A lone tryptophan stands out among the charged and nonpolar residues of this site on CbiX, a cobalamin biosynthesis protein from Myxococcales.

Target sequence: MADRCPNTSGMDRAVLLVGHGGVPKDLPKSWLSELRRLESERRARGSSEAGTRELELDRKIRNFPRTDATDPYRAGILAIAQKLEPLLNGRRLAIAYNEFCSPSIHDAVRALVSEGVRHVTVVPTMITPGGSHSEIEIPEALAELREELSVELRYAWPFDVAAVAGFLAAHVSERSRTTP

Starting minibinder: GEYILDGYKLLYTPEGFGWAQLAVFNPDEEYIVSGSFAEGDVAKVKDFLNELINNRDSDLLSDISDEEYEDLKDFLEDFYDEYIEQDDLDFRRR

Structure prediction before any mutation:
């Protein structure tokens, strides 16, 4: 009997593309500056737990409405996702952001699991090794989610730097071509 | 979906890749409050609306005056009672 096409159900396996996240151009400037101040104060105290006002601001900023004009970073991630989705052989594609934008990694994974997904491959758009989001914040979020949920979370990191160099070199060659 | 009453407007708009935003605007078409939800997650939408309706001290309402809040609350209660209590996220313009 043919397996009922577990990969064609689309519901069991997903890829989660994680962007940095952008601040919309029309966000109240005081919200961002206050959030940054509170984050800095928390780090100076050595605390890992955000206070009430910091959590409030994070929630308000992430929920702030966006358009392609006010948040071109989000528009760029969505454009990448549109090109990536057909390359995933029927796996579901979801998006999350480290900062500033909804959904968060936690919210995105919780939603996938509630819809029946049991295997998630997480891949960041930040390809350079050594950044704090890729090396610290994403791994910490995934560890928390593994404790919270029955889901397999694989982190597709780090990128193969030789492969990245190859992509960049090919891109440079394409952009440098001179029309005779 | 769009819901309009007494000049207030609520929009429930797809954002792509399984997510949607619910945003509320006042009669001057100024943004008041919004949330993002997995498409079809009525339970999360209910939690969000109940927070706004029943908890004046919600962090989402921190920049809204008490006078503006009473009008917002009335609007949200009407929307909730008409559509959300019945799990209807596919509300159509009437």
């Amino acid at each position: 009997m043919a397996d009922r096409c577990p990969n064609t159900s689309g519901m069991d396996r997903a890829v989660l593309l994680v962007g940095h996240g952008g601040v919309p151009k029309d966000l109240p400037k005081s919200w961002l500056s206050e959030l940054r101040r509170l984050e800095s104060e928390r780090r100076a105290r050595g605390s890992s737990e955000a206070g009430t006002r910091e959590l409030e601001l994070d929630r308000k900023i992430r929920n702030f409405p966006r358009t392609d004009a006010t948040d071109p970073y989000r528009a760029g991630i969505l454009a990448i996702a549109q090109k990536l989705e057909p390359l995933l052989n029927g796996r579901r594609l979801a998006i999350a952001y480290n900062e500033f934008c909804s959904p968060s990694i936690h919210d995105a994974v919780r939603a996938l699991v509630s819809e029946g997904v049991r295997h998630v491959t997480v891949v960041p758009t930040m390809i350079t090794p050594g950044g704090s989001h890729s090396e610290i914040e994403i791994p910490e979020a995934l560890a928390e989610l593994r404790e919270e949920l029955s889901v397999e979370l694989r982190y597709a990191w780090p990128f193969d730097v030789a492969a990245v160099a190859g992509f960049l070199a090919a891109h440079v060659s394409e952009r440098s071509r001179t029309t005779p | 979906g769009e819901y309009i009453l007494d000049g207030y407007k609520l929009l429930y708009t797809p954002e792509g890749f399984g997510w949607a935003q619910l945003a509320v605007f006042n009669p001057d078409e100024e943004y008041i409050v919004s949330g993002s939800f997995a498409e079809g997650d009525v339970a999360k939408v209910k939690d969000f609306l109940n927070e706004l309706i029943n908890n004046r001290d919600s962090d989402l309402l921190s920049d809204i005056s008490d006078e503006e809040y009473e009008d917002l609350k009335d609007f949200l209660e009407d929307f909730y009672d008409e559509y959300i209590e019945q799990d209807d996220l596919d509300f159509r313009r009437r």

All structures and effects on binding here are a prediction model's presumably reasonable guesses, not measurements. Each trial changes the parent, the best binder so far.

## Trial 1: Phe17 and Ser58

Problem: What happens with isoleucine in place of Phe17 and aspartate in place of Ser58, both in loops?

Solution: The design ranks far lower and cannot be placed reliably. Phe17 lies against target Leu78, Ala81, Gln82, Glu85, Leu93 and Ile95, whereas Ser58 has no steady partner. Losing the ring is the likelier cause, though neither change is isolated.

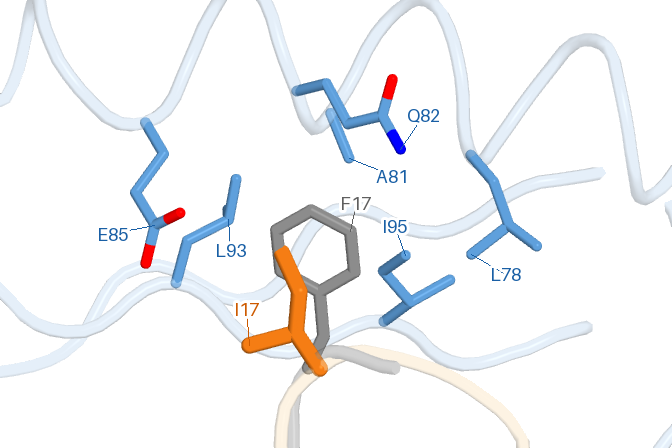
Isoleucine (orange) in place of Phe17 (gray), overlaid on the parent's pose, with target residues including Leu78, Leu93 and Ile95 (blue). Only one of the repeated predictions is pictured each time, with dashes for its possible hydrogen bonds; the text goes by what most predictions agree on, which may be fewer bonds.

## Trial 2: Trp19 and Tyr31

Problem: How do isoleucine in place of Trp19, on strand 3, and leucine in place of loop residue Tyr31 fare?

Solution: Predicted affinity falls, and the pose becomes uncertain. In the parent, Trp19 meets target Pro103 and Asp107, while Tyr31 meets target Phe64 and Pro65. Smaller aliphatic groups may cover these prolines less well than aromatic rings.

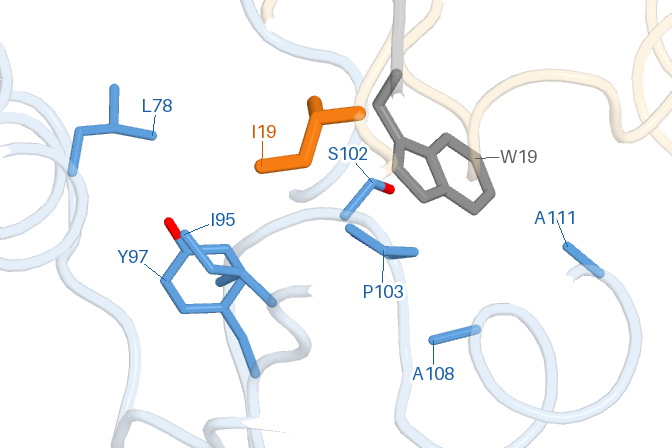
Isoleucine in place of Trp19, with target residues including Ser102, Pro103 and Ala111.

## Trial 3: Ser34 and Ala38

Problem: What follows from glutamine in place of Ser34 and tyrosine in place of Ala38, on strand 4?

Solution: A much weaker binder is expected, with no dependable pose. Ser34 hydrogen-bonds to the backbone of target Asn63, and Ala38 grazes target Ala111 and Glu115. Either larger replacement might crowd the interface.

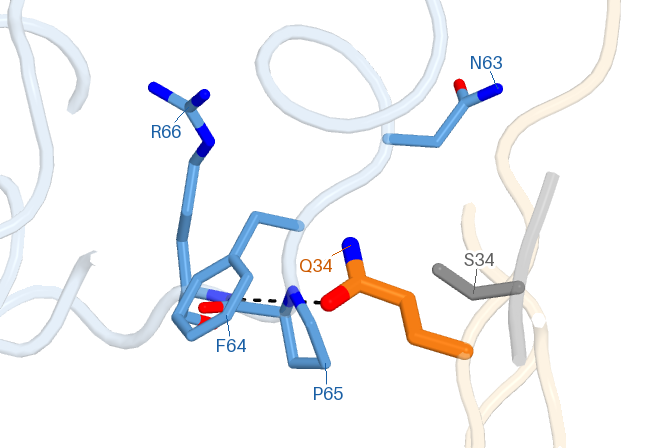
Glutamine in place of Ser34, with target Asn63 through Arg66.

## Trial 4: Phe48

Problem: Does leucine in place of Phe48, in helix 1, matter?

Solution: The change is predicted to be neutral. Both residues only brush target Arg59, suggesting a peripheral position.

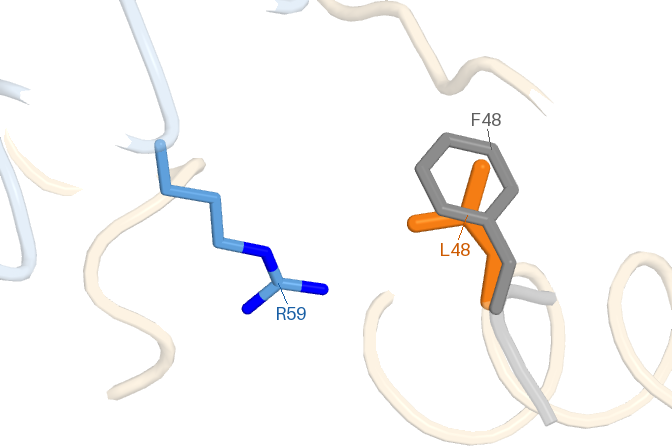
Leucine in place of Phe48, with target Arg59.

## Trial 5: Ser36

Problem: How does strand 4 take proline in place of Ser36?

Solution: The design ranks about level, so the parent stays. Proline rests against target Asn63 and Ser102, which serine only skims. Packing grows elsewhere too, but binder Ser62 loses its hydrogen bond to target Lys60, perhaps offsetting the gains.

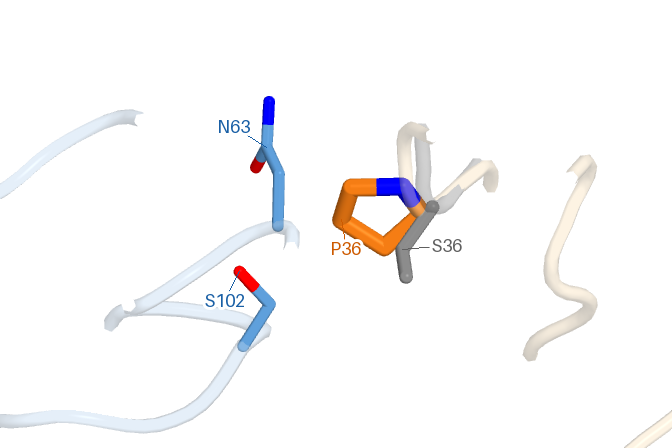
Proline in place of Ser36, with target Asn63 and Ser102.

## Trial 6: Trp19

Problem: What does methionine in place of Trp19 do?

Solution: It is predicted to be deleterious and leaves the binder's placement unsettled. A flexible nonpolar chain apparently cannot replace the broad indole against target Pro103 and Asp107.

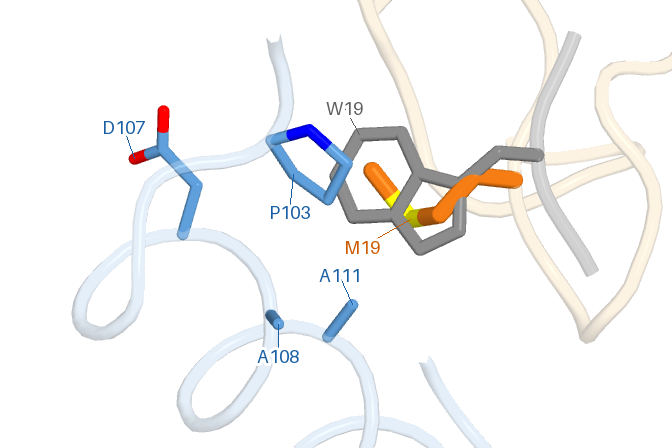
Methionine in place of Trp19, with target Pro103, Asp107, Ala108 and Ala111.

## Trial 7: Asp59 and Leu60

Problem: What comes of two loop changes, tyrosine in place of Asp59 and isoleucine in place of Leu60?

Solution: Predicted affinity holds steady, and neither is kept. The old pair packs against target Glu56 and Arg59, with a salt bridge to the latter. Tyrosine instead meets target Arg53 and Leu57, and the new pair makes backbone hydrogen bonds with target Glu56 and Lys60, seemingly an even trade.

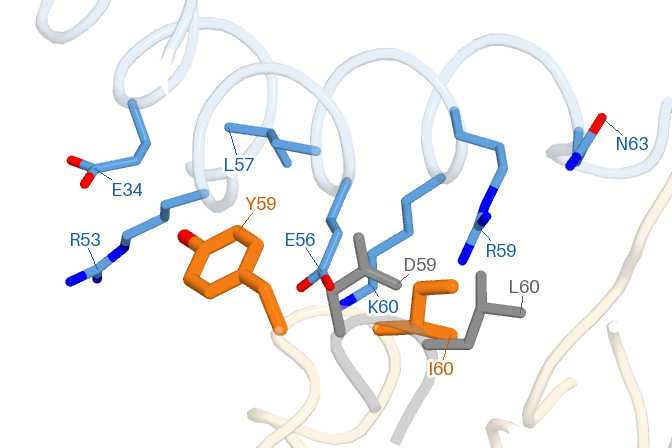
Tyrosine and isoleucine in place of Asp59 and Leu60, with target residues including Arg53, Glu56, Arg59 and Lys60.

## Trial 8: Glu15

Problem: What is the effect of aspartate in place of loop residue Glu15?

Solution: Predicted affinity rises sharply, and this becomes the parent. Glutamate forms a salt bridge with target Arg74, while the shorter aspartate scarcely reaches Arg74 or Leu78. Binder Glu51 also loses its bridge to target Arg59. However, Trp19 gains packing with target Ser102 and Ala111, and binder Ala23 with target Pro65. Strand 3 may settle better, though the contacts do not fully explain so large a gain.

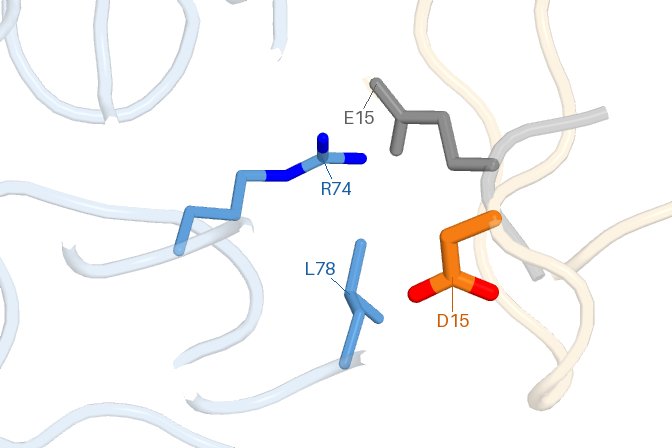
Aspartate in place of Glu15, with target Arg74 and Leu78.

## Trial 9: Ala23 and Tyr31

Problem: What about isoleucine in place of Ala23, on strand 3, with phenylalanine in place of Tyr31?

Solution: The pair ranks lower. Both positions still touch target Pro65, but the ring no longer reaches target Trp31, and binder Ser36 loses the parent's hydrogen bonds to target Asn63 and Ser102. Either added bulk or the missing hydroxyl could be responsible.

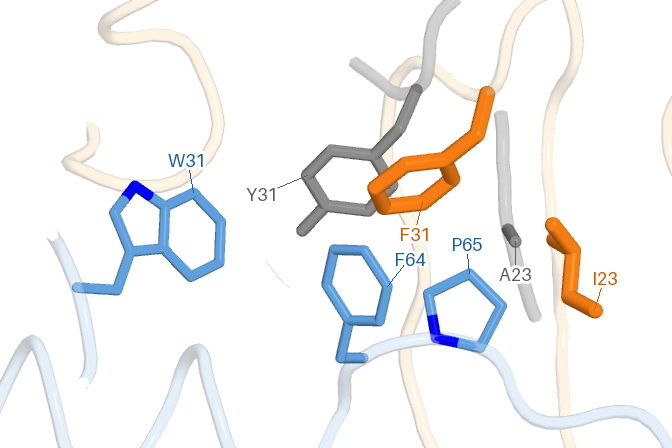
Isoleucine and phenylalanine in place of Ala23 and Tyr31, with target Trp31, Phe64 and Pro65.

## Trial 10: Tyr31 and Ser36

Problem: How do histidine in place of Tyr31 and valine in place of Ser36 compare with the parent?

Solution: Together they are predicted to be neutral and are not kept. Histidine retains target Phe64 and Pro65 but loses Trp31. Valine replaces hydrogen bonds to target Asn63 and Ser102 with packing, which may compensate.

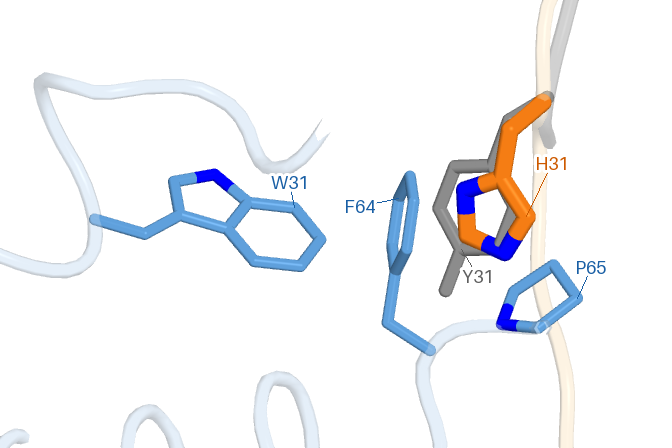
Histidine in place of Tyr31, with target Trp31, Phe64 and Pro65.

## Trial 11: Asp63

Problem: What is the effect of glutamate in place of loop residue Asp63?

Solution: The ranking hardly moves, and aspartate stays. A salt bridge with target Lys60 gives way to a hydrogen bond with target Trp31, apparently of similar worth.

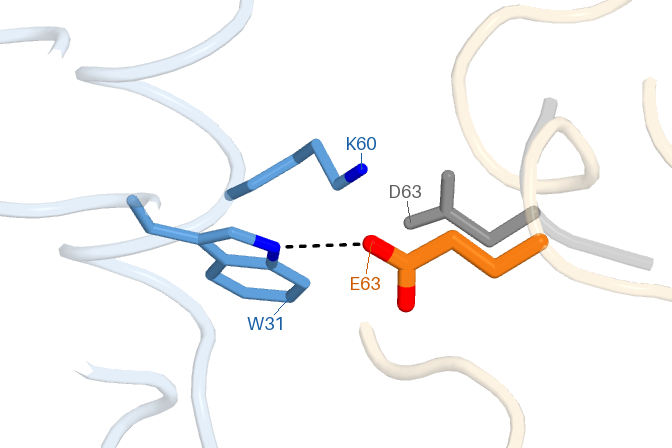
Glutamate in place of Asp63, with target Trp31 and Lys60.

## Trial 12: Phe17 and Trp19

Problem: What happens with tyrosine in place of Phe17 and arginine in place of Trp19?

Solution: Predicted affinity falls steeply, and no trustworthy pose emerges. A hydroxyl may be costly to bury against target Leu78, Leu93 and Ile95, or arginine may poorly replace the indole over target Pro103, despite nearby Asp107.

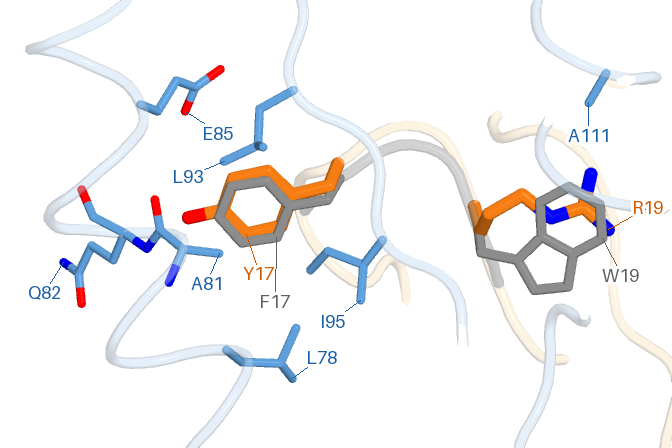
Tyrosine and arginine in place of Phe17 and Trp19, with target residues including Leu78, Ile95 and Ala111.

## Trial 13: Phe17 and Tyr31

Problem: How do tryptophan in place of Phe17 and arginine in place of Tyr31 fare?

Solution: They rank far lower. Tryptophan keeps phenylalanine's partners, while arginine keeps target Phe64 and Pro65 but loses Trp31. Binder Trp19 and Ser36 both lose contact with target Ser102. These modest differences leave the size of the drop unexplained.

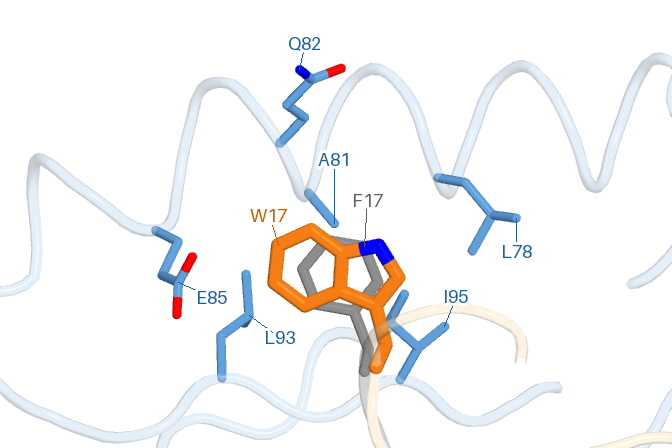
Tryptophan in place of Phe17, with target residues including Leu78, Leu93 and Ile95.

## Trial 14: Gly35 and Asp59

Problem: What follows from aspartate in place of Gly35, on strand 4, and tyrosine in place of Asp59?

Solution: A stronger binder is expected, and both changes carry forward. Glycine only grazes target Asn63, whereas Asp35 hydrogen-bonds to it and forms a salt bridge with target Arg59. Tyrosine removes a negative charge beside target Glu56, packs against Glu56 and Lys60, and makes a backbone hydrogen bond with the latter, although binder Asp63 loses its bridge there. Better charge placement plausibly helps, but neither change can be credited alone.

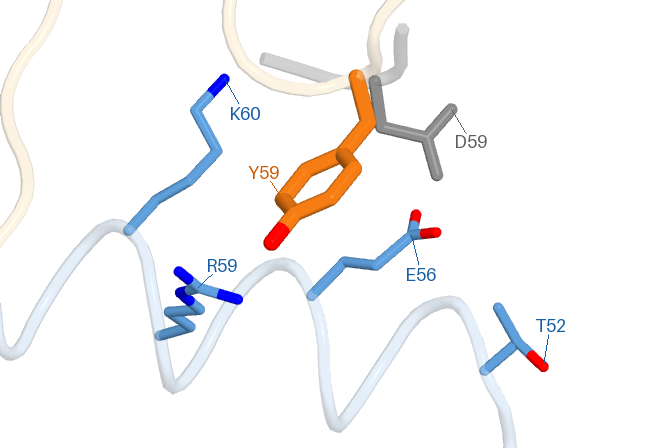
Tyrosine in place of Asp59, with target Thr52, Glu56, Arg59 and Lys60.

## Trial 15: Ser62

Problem: Does aspartate in place of loop residue Ser62 matter?

Solution: Predicted affinity is essentially unchanged, so serine stays. Salt bridges with target Arg53 and Lys60 replace a hydrogen bond to Lys60, perhaps gaining little because water competes for these charges.

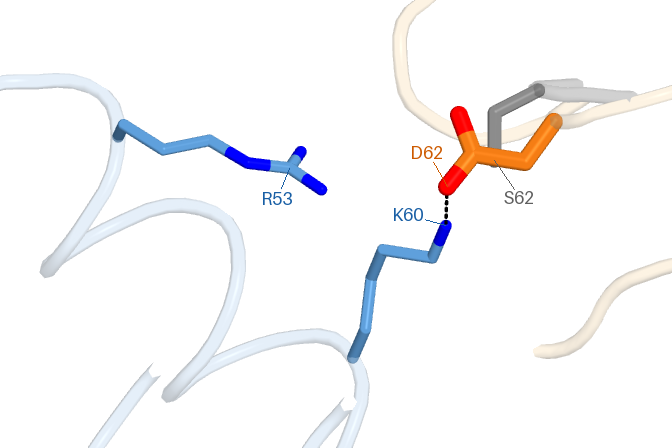
Aspartate in place of Ser62, with target Arg53 and Lys60.

## What the predictions favor

The best design comes from trial 14 and ranks far higher than the start, carrying Asp15, Asp35 and Tyr59: GEYILDGYKLLYTPDGFGWAQLAVFNPDEEYIVSDSFAEGDVAKVKDFLNELINNRDSYLLSDISDEEYEDLKDFLEDFYDEYIEQDDLDFRRR

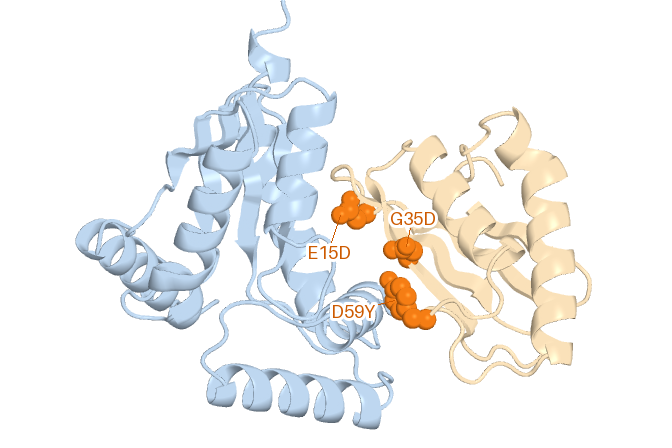
The final complex, with the target pale blue, the binder pale orange and the changed side chains as orange spheres.

The predictions favor three aromatic anchors on the binder: Phe17 against target Leu78, Leu93 and Ile95, Trp19 over target Pro103, and Tyr31 beside target Trp31, Phe64 and Pro65. Only Trp19 is tested alone, and histidine is tolerated at position 31 alongside Val36.

Around these anchors, they favor aspartate over glutamate at position 15, and an acid at 35 facing target Arg59 together with uncharged tyrosine at 59 beside target Glu56. Extra salt bridges do not reliably raise predicted affinity. The predictions discourage replacing Trp19 and, on the evidence of paired changes, replacing Phe17 or enlarging the small binder residues Ala23, Ser34 and Ala38.